Shaping a minibinder against a head-tail adaptor protein

Our target is a head-tail adaptor protein from Sulfuricurvum sp., or possibly one domain of it. The site combines a helical stretch, neighbouring strands and several loops, with hydrophobic and charged side chains close together.

Target sequence: MRHKIEFVTIGEIRGAMGGVSEGETHFDDARAEIKPISGGERFMSNQLFAEATSQIRCRFVAGITRKHKIKFGTRTFDILDVQNKEEKSVELFIVAKEIL

Our starting binder, 78 residues long: HYSEAEIDAIADRFYREQQQAYRRNPSADPVIVRSVVLLAHIDELGVEEDSPRYRAFMRAANRAHRRFERFRRRQQAQ

Co-folded model of the target and the binder:
């Protein structure tokens, strides 16, 4: 089943008073399937991939990198890998870590 | 500053590692197999995103994955 997700960029936001803080800026939306990574799949991996929790599939969205985060309701995901399926710019596969 | 020959060598290594990962877990999603191998090398070598090495690894990963998908489909065609 596909759900609405939001891609955000993380960056500094300059306030009217000159203060600087970290913030999220909307980048794009997509409808996505979110699927847990299995225990067997997690045990194929090394240290970095062991943090992965989820695979996310959606339509192609240009410019998505590991610098973006994904929002789904109150849940937030760090992006670990982004794959343009068969380099056809039709579908993205994303390996992500849910931030708790 | 990676030549095509260097990219092919990296892709050959990634492909062999993808085969090994598949043999350990044949039910794994192929996109996970690709990510596992790629991220292991990125992590081990400290490859910075948007660096020439990162771009080379991404090209190599895509080449390796295409070969791996053909290999996997042949394994499942029996």
């Amino acid at each position: 089943m596909r759900h609405k997700i939001e891609f955000v960029t993380i960056g500094e936001i300059r306030g009217a008073m000159g203060g600087v803080s970290e913030g999220e800026t909307h980048f794009d939306d997509a409808r996505a399937e979110i699927k847990p990574i299995s225990g067997g799949e997690r045990f194929m991996s090394n240290q970095l991939f062991a943090e992965a929790t989820s695979q996310i599939r959606c339509r192609f969205v240009a410019g998505i990198t590991r610098k973006h985060k994904i929002k789904f309701g109150t849940r937030t995901f760090d992006i670990l890998d982004v794959q343009n399926k068969e380099e056809k710019s039709v579908e993205l596969f994303i390996v992500a870590k849910e931030i708790l | 500053h990676y030549s095509e020959a260097e990219i092919d060598a990296i892709a050959d290594r990634f492909y062999r590692e993808q085969q090994q990962a598949y043999r350990r877990n044949p039910s794994a999603d192929p996109v996970i197999v690709r990510s596992v191998v790629l991220l292991a090398h990125i992590d081990e070598l400290g490859v910075e995103e948007d660096s020439p090495r990162y771009r080379a690894f991404m090209r190599a990963a895509n080449r390796a994955h295409r070969r791996f998908e053909r290999f996997r489909r042949r394994q499942q065609a029996q």

The binder approaches mainly with helix 2 and the loop leading into it. These face the target's helical stretch, from E41 to L48, and its strand residues, including D81, Q83 and F93. Every structure here is a model, and every gain, loss or tie is a computational estimate rather than a measurement. A script chooses the changes, which are always in the binder, and each variant is built on and compared with the best design so far, the template.

1. We begin with V33T, which performs about as well as the template in silico. On helix 2, valine rests against the target's M44, while threonine, similar in shape but more polar, only grazes it. That contact appears to be worth little here, and we keep the starting design.

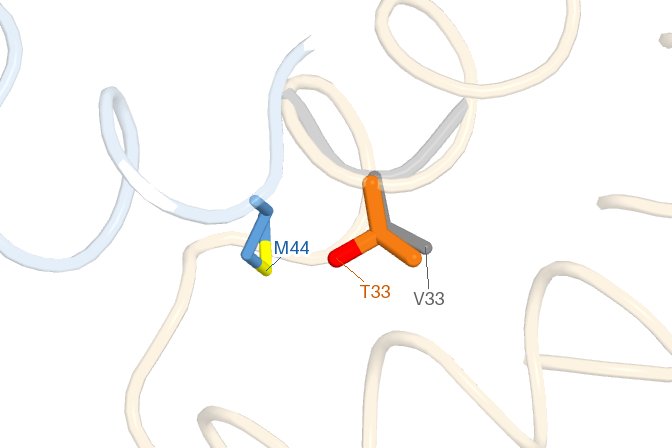
V33T beside the target's M44, with the old side chain in gray, the new one in orange and target residues in blue. Throughout, dashed lines are the polar contacts of just the one model drawn; the text follows the consensus of the predictions, so the two can differ.

2. D29S, I42Y and Q75E together leave computed performance essentially level. In the loop before helix 2, serine gives up aspartate's salt bridges to the target's K35 and R57 but keeps the backbone hydrogen bond to E41. The binder's Y42 reaches the target's L48, and position 75 stays off the interface. Gains and losses may cancel; the template stands.

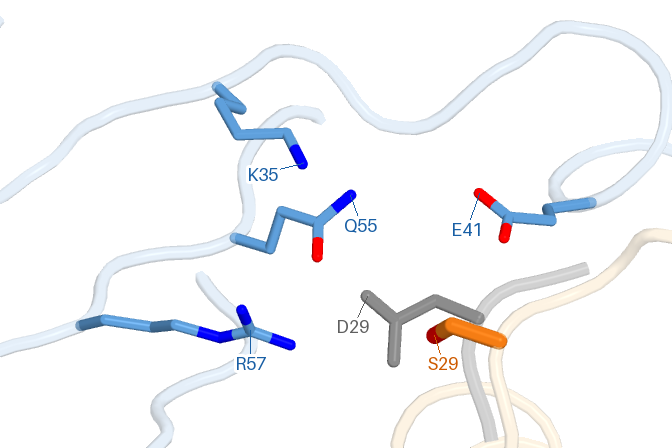
D29S with the target's K35, E41, Q55 and R57.

3. With E4D, N25F and S35A, the variant outperforms the template in silico. Loop residue 25 trades a hydrogen bond to the backbone of the target's G40 for an aromatic ring against F43 and M44. On helix 2, position 35 loses hydrogen bonds to the target's D81 and Q83, and alanine settles against D81 and V95. Position 4 makes no lasting contact. Better hydrophobic packing is a plausible explanation, though we cannot divide the credit. All three changes carry forward.

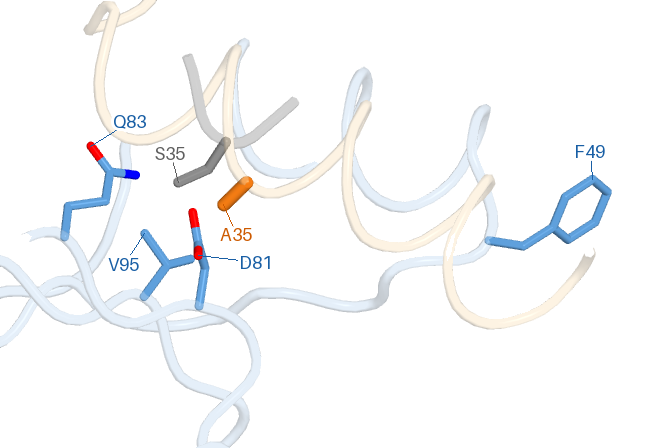
S35A with the target's F49, D81, Q83 and V95.

4. Next come A21L, D29S and V36M, and this combination also outperforms the template in silico. On helix 1, leucine reaches the target's M44 and L48, where alanine scarcely brushed M44. Serine 29 adds a hydrogen bond to the target's E41 and removes a negative charge beside it. Methionine 36 meets the same target residues as valine: S45, L48 and A50. Any of these could contribute, and the variant becomes our template.

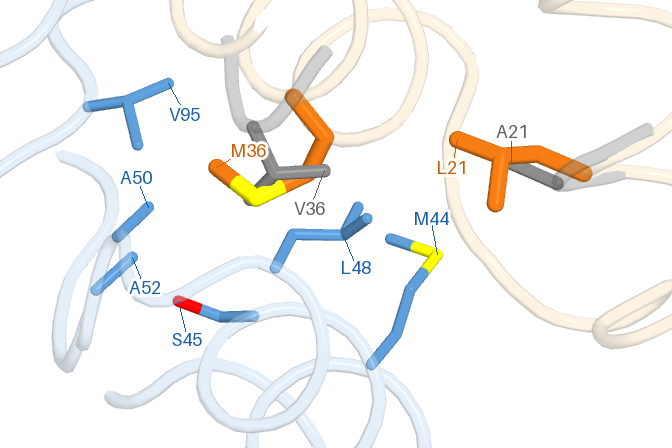
V36M and A21L with the target's M44, S45, L48, A50, A52 and V95.

5. R66A underperforms in silico. The binder's arginine, on helix 3, forms a salt bridge with the target's E87, and alanine has neither the reach nor the charge to replace it. This pairing seems useful even though it lies away from helix 2, so the arginine stays.

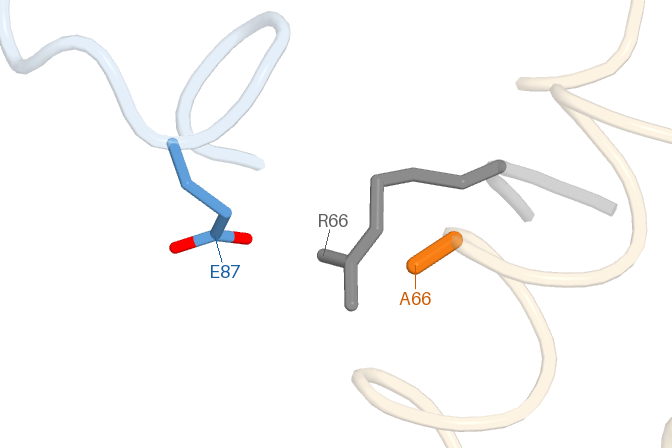
R66A with the target's E87.

6. For L21K, the result is a large underperformance in silico. Leucine lies against the target's M44 and L48; with lysine, the model finds no reliable binding arrangement. A charged group is probably a poor partner for these two hydrophobic side chains. We keep leucine.

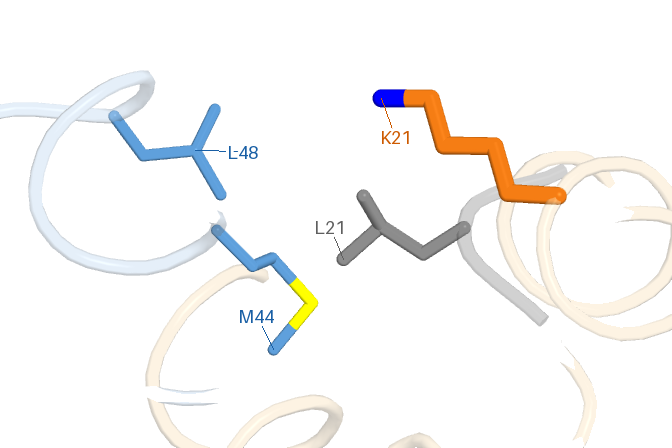
L21K, overlaid on the template's pose, with the target's M44 and L48.

7. Combining F25K, V31F and A35Y gives a variant that underperforms badly in silico and cannot be placed with confidence. Lysine replaces the ring that meets the target's F43 and M44. Meanwhile, large aromatics replace valine beside the target's Q55, Q83 and F93, and alanine beside D81 and V95. Lost packing or crowding could be responsible, and none of the changes is kept.

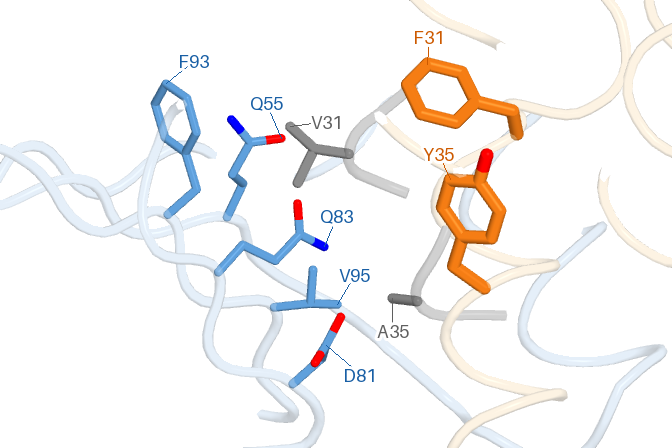
V31F and A35Y, overlaid on the template's pose, with the target's Q55, D81, Q83, F93 and V95.

8. The single change Q18M outperforms the template in silico. Neither glutamine nor methionine at this helix 1 position makes a lasting contact with the target, and the only difference at the interface is that the binder's V31 stops leaning on the target's Q83. The contacts do not explain the gain; an effect on the binder's own fold is one possibility. This is our new template.

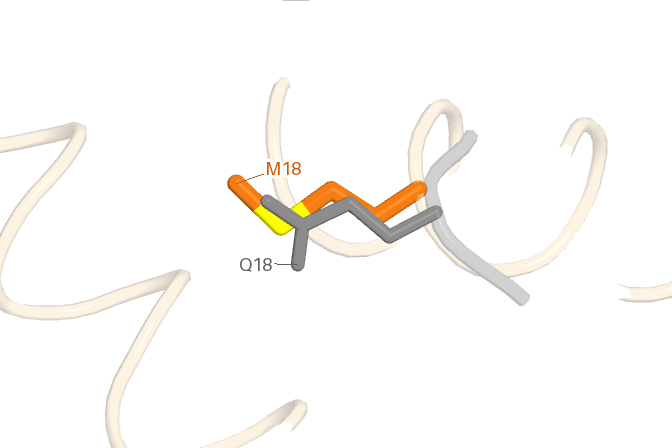
Q18M, with no target residue near enough to be drawn.

9. A28L, V31E and I42A jointly underperform by a wide margin in silico. Loop residue 28 moves from the target's M44 to E41, glutamate 31 forms a salt bridge with the target's K85, and position 42 remains marginal. The binder sits differently, with its L21 leaving the target's L48 and its F25 leaving F43. The new salt bridge apparently cannot make up for this, and the template is unchanged.

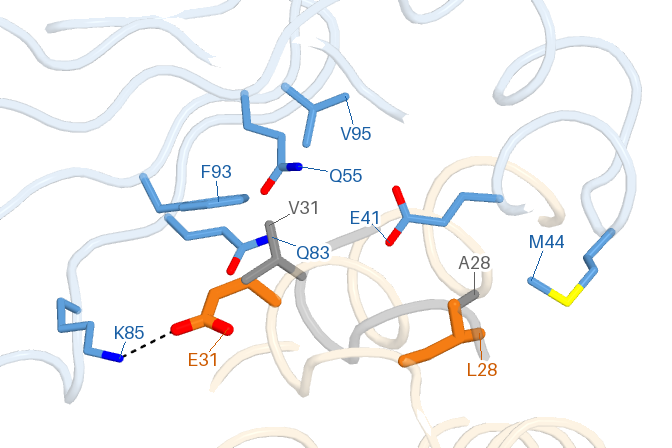
V31E and A28L with the target's E41, M44, Q55, Q83, K85, F93 and V95.

10. With F25M, A35H and M36L, we see severe underperformance in silico and no dependable model of the complex. Methionine removes the ring beside the target's F43 and M44, histidine brings bulk to D81 and V95, and leucine puts a branched side chain by S45, L48 and A50. Shape may be the problem at any of these places. We discard the set.

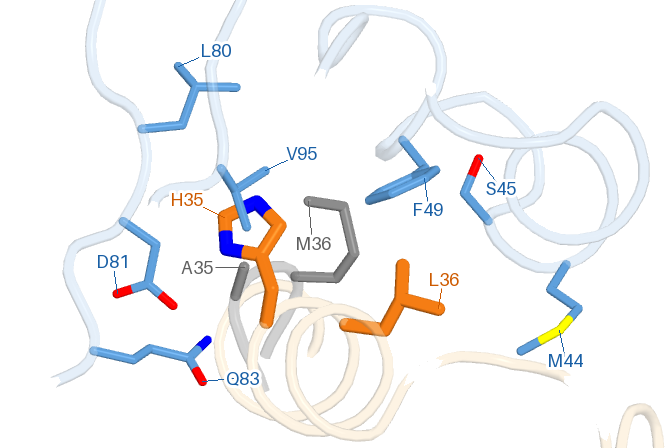
M36L and A35H with the target's M44, S45, F49, L80, D81, Q83 and V95.

11. On its own, I32K underperforms heavily in silico. This helix 2 isoleucine nestles among the target's I37, E41, M44 and V95. Lysine might seem a partner for E41, but the variant has no well-defined position on the target. The largely hydrophobic surroundings probably disfavor a charge, so isoleucine remains.

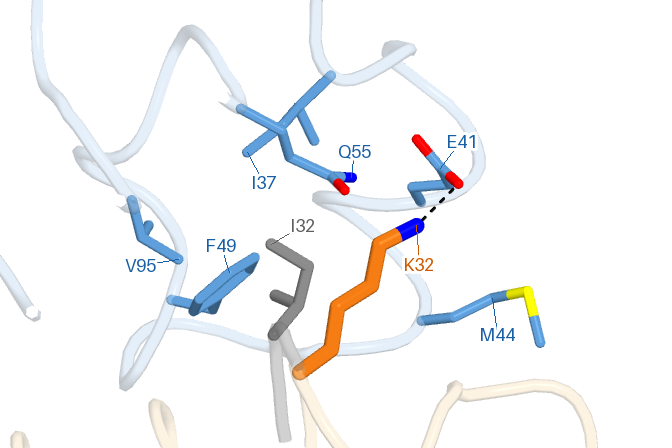
I32K with the target's I37, E41, M44, F49, Q55 and V95.

12. V33Y far underperforms the template in silico. Despite its size, tyrosine hardly meets the target's M44, which valine contacts. The binder shifts, gaining hydrogen bonds to the target's Q55 and V82, while its L21 and F25 lose L48 and F43. Since threonine is tolerated here, bulk is a likelier cause than polarity. Valine stays.

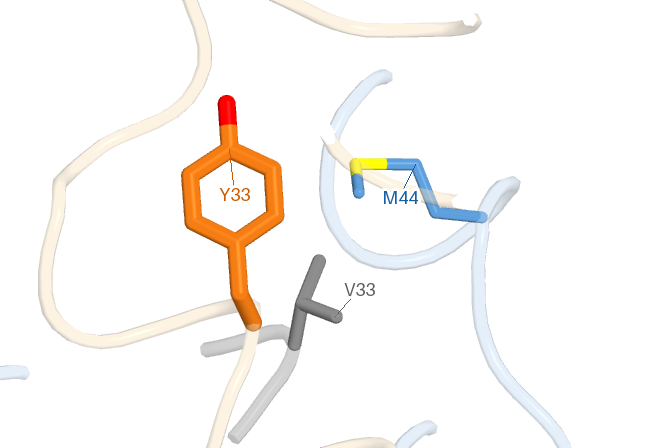
V33Y with the target's M44.

13. Taken together, L21M, S29M and N62I underperform sharply in silico, leaving the binder's placement uncertain. Position 21 loses the leucine that meets the target's L48, position 29 loses the hydroxyl that bonds to E41, and helix 3 gains a hydrophobic side chain where asparagine lay against E87. We cannot single out a cause, and we retain the template.

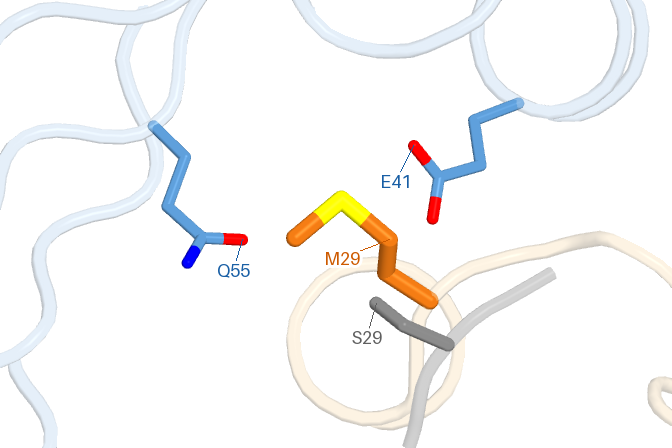
S29M, overlaid on the template's pose, with the target's E41 and Q55.

14. F25D brings a large underperformance in silico. Phenylalanine covers the target's F43 and M44, whereas aspartate merely skims G40 and the like-charged E41. The binder's A28 and I32 also lose touch with M44. This suggests that the ring helps seat the whole neighbourhood, and we keep it.

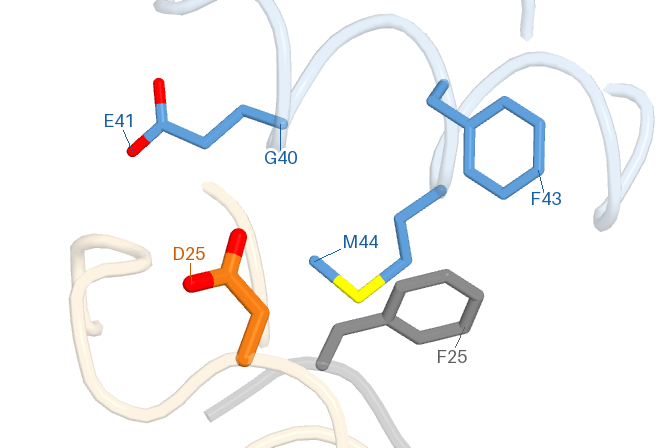
F25D with the target's G40, E41, F43 and M44.

15. A35S, a return to the starting residue, underperforms strongly in silico. Serine keeps alanine's contacts with the target's D81 and V95 and adds hydrogen bonds to D81 and Q83, so the contacts alone do not explain the loss. Perhaps those bonds fail to repay the cost of stripping water from a hydroxyl in a tight space. Alanine stays.

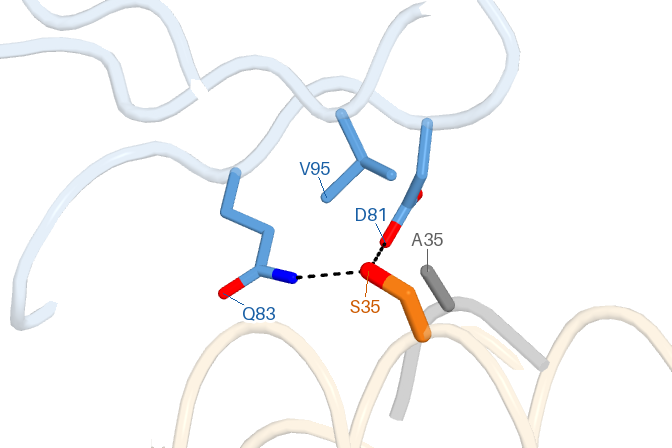
A35S with the target's D81, Q83 and V95.

16. When we make R34S, the variant underperforms by a long way in silico. From helix 2, arginine forms a salt bridge with the target's D81 and lies along Q83. Serine is short and uncharged, and no convincing complex emerges. Arginine's charge and reach probably help anchor the helix, so it is retained.

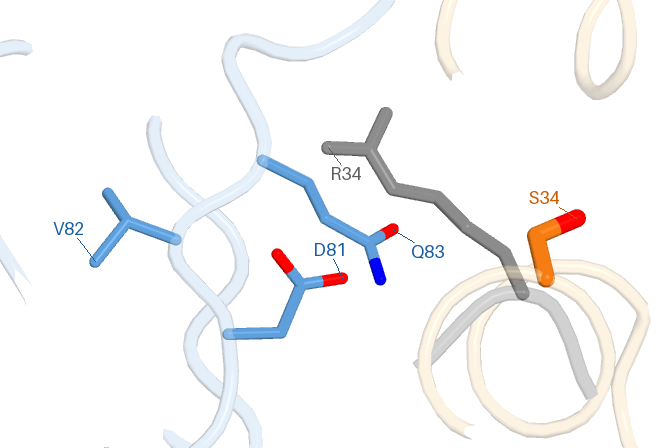
R34S, overlaid on the template's pose, with the target's D81, V82 and Q83.

17. In silico, I32H greatly underperforms the template. Histidine still meets the target's I37 and E41, but loses isoleucine's contacts with M44 and V95. Together with the lysine result, this suggests that the pocket favors a nonpolar, aliphatic side chain. We keep isoleucine.

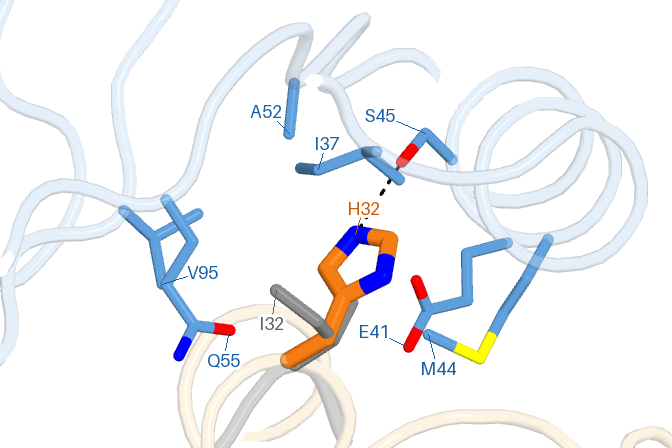
I32H with the target's I37, E41, M44, S45, A52, Q55 and V95.

18. The combination A35G, L38F and M58L underperforms steeply in silico. Glycine loses alanine's snug contact with the target's D81 and V95 and may also loosen helix 2. Positions 38 and 58, on helices 2 and 3, have only glancing contacts before and after. Glycine is the natural suspect, but it is not tested alone. The template holds.

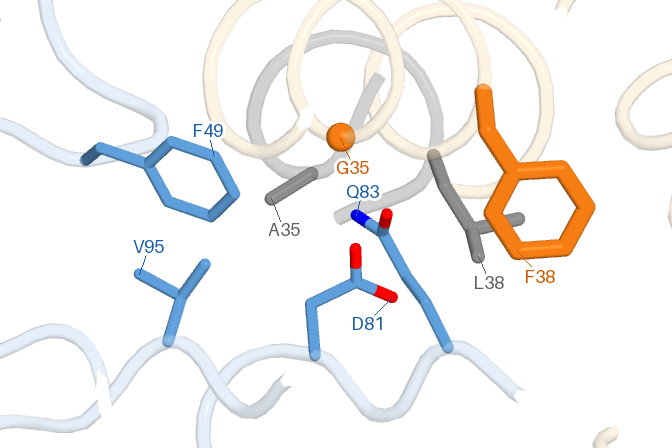
A35G and L38F with the target's F49, D81, Q83 and V95.

19. V33I, R34G and A35I also underperform drastically in silico, with no trustworthy docked structure. Glycine removes the salt bridge to the target's D81, while the isoleucines add bulk beside M44 and V95. Losing arginine 34 is already costly with serine, so it could suffice here, though the other changes may contribute. None is adopted.

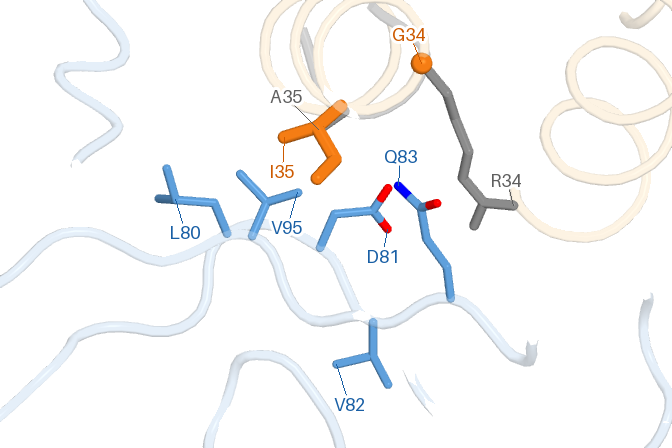
A35I and R34G, overlaid on the template's pose, with the target's L80, D81, V82, Q83 and V95.

The best design is therefore variant 8, carrying E4D, Q18M, A21L, N25F, D29S, S35A and V36M. It far outperforms the starting design in silico, and its interface is predicted with confidence.

Final sequence: HYSDAEIDAIADRFYREMQQLYRRFPSASPVIVRAMVLLAHIDELGVEEDSPRYRAFMRAANRAHRRFERFRRRQQAQ

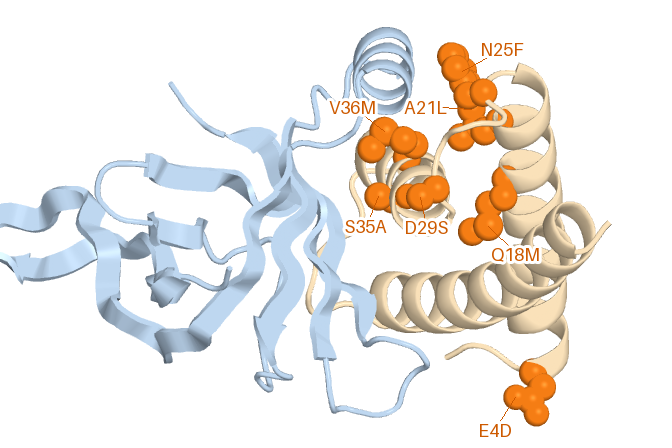
The final complex, with the target in pale blue, the binder in pale orange and side chains that differ from the start as orange spheres.

So what does this target want from a binder? The predictions favor hydrophobic cover for its helical stretch and the adjoining pocket: binder L21 against the target's L48, F25 against F43 and M44, and I32 among I37, M44 and V95. A charged replacement at any of these positions is strongly disfavored, as is histidine at 32. The binder's V31, against the target's Q55 and F93, and M36, against S45, L48 and A50, extend this surface, although neither is tested alone.

Along helix 2, the predictions favor a close fit. Alanine is preferred to serine at 35, and every combination with glycine or a larger residue there fares poorly. Position 33 accepts valine or threonine but not tyrosine. Methionine is favored over glutamine at 18, for reasons the interface does not reveal.

Around this core, the predictions favor binder arginines at 34 and 66, paired with the target's D81 and E87. The final model also has the binder's S29 hydrogen bonded to the target's E41, and its acidic D43, E49 and D50 facing the target's R66 and K67. In these models, extra polar contacts are no guarantee of improvement, and they are best avoided when they come at the expense of the hydrophobic fit.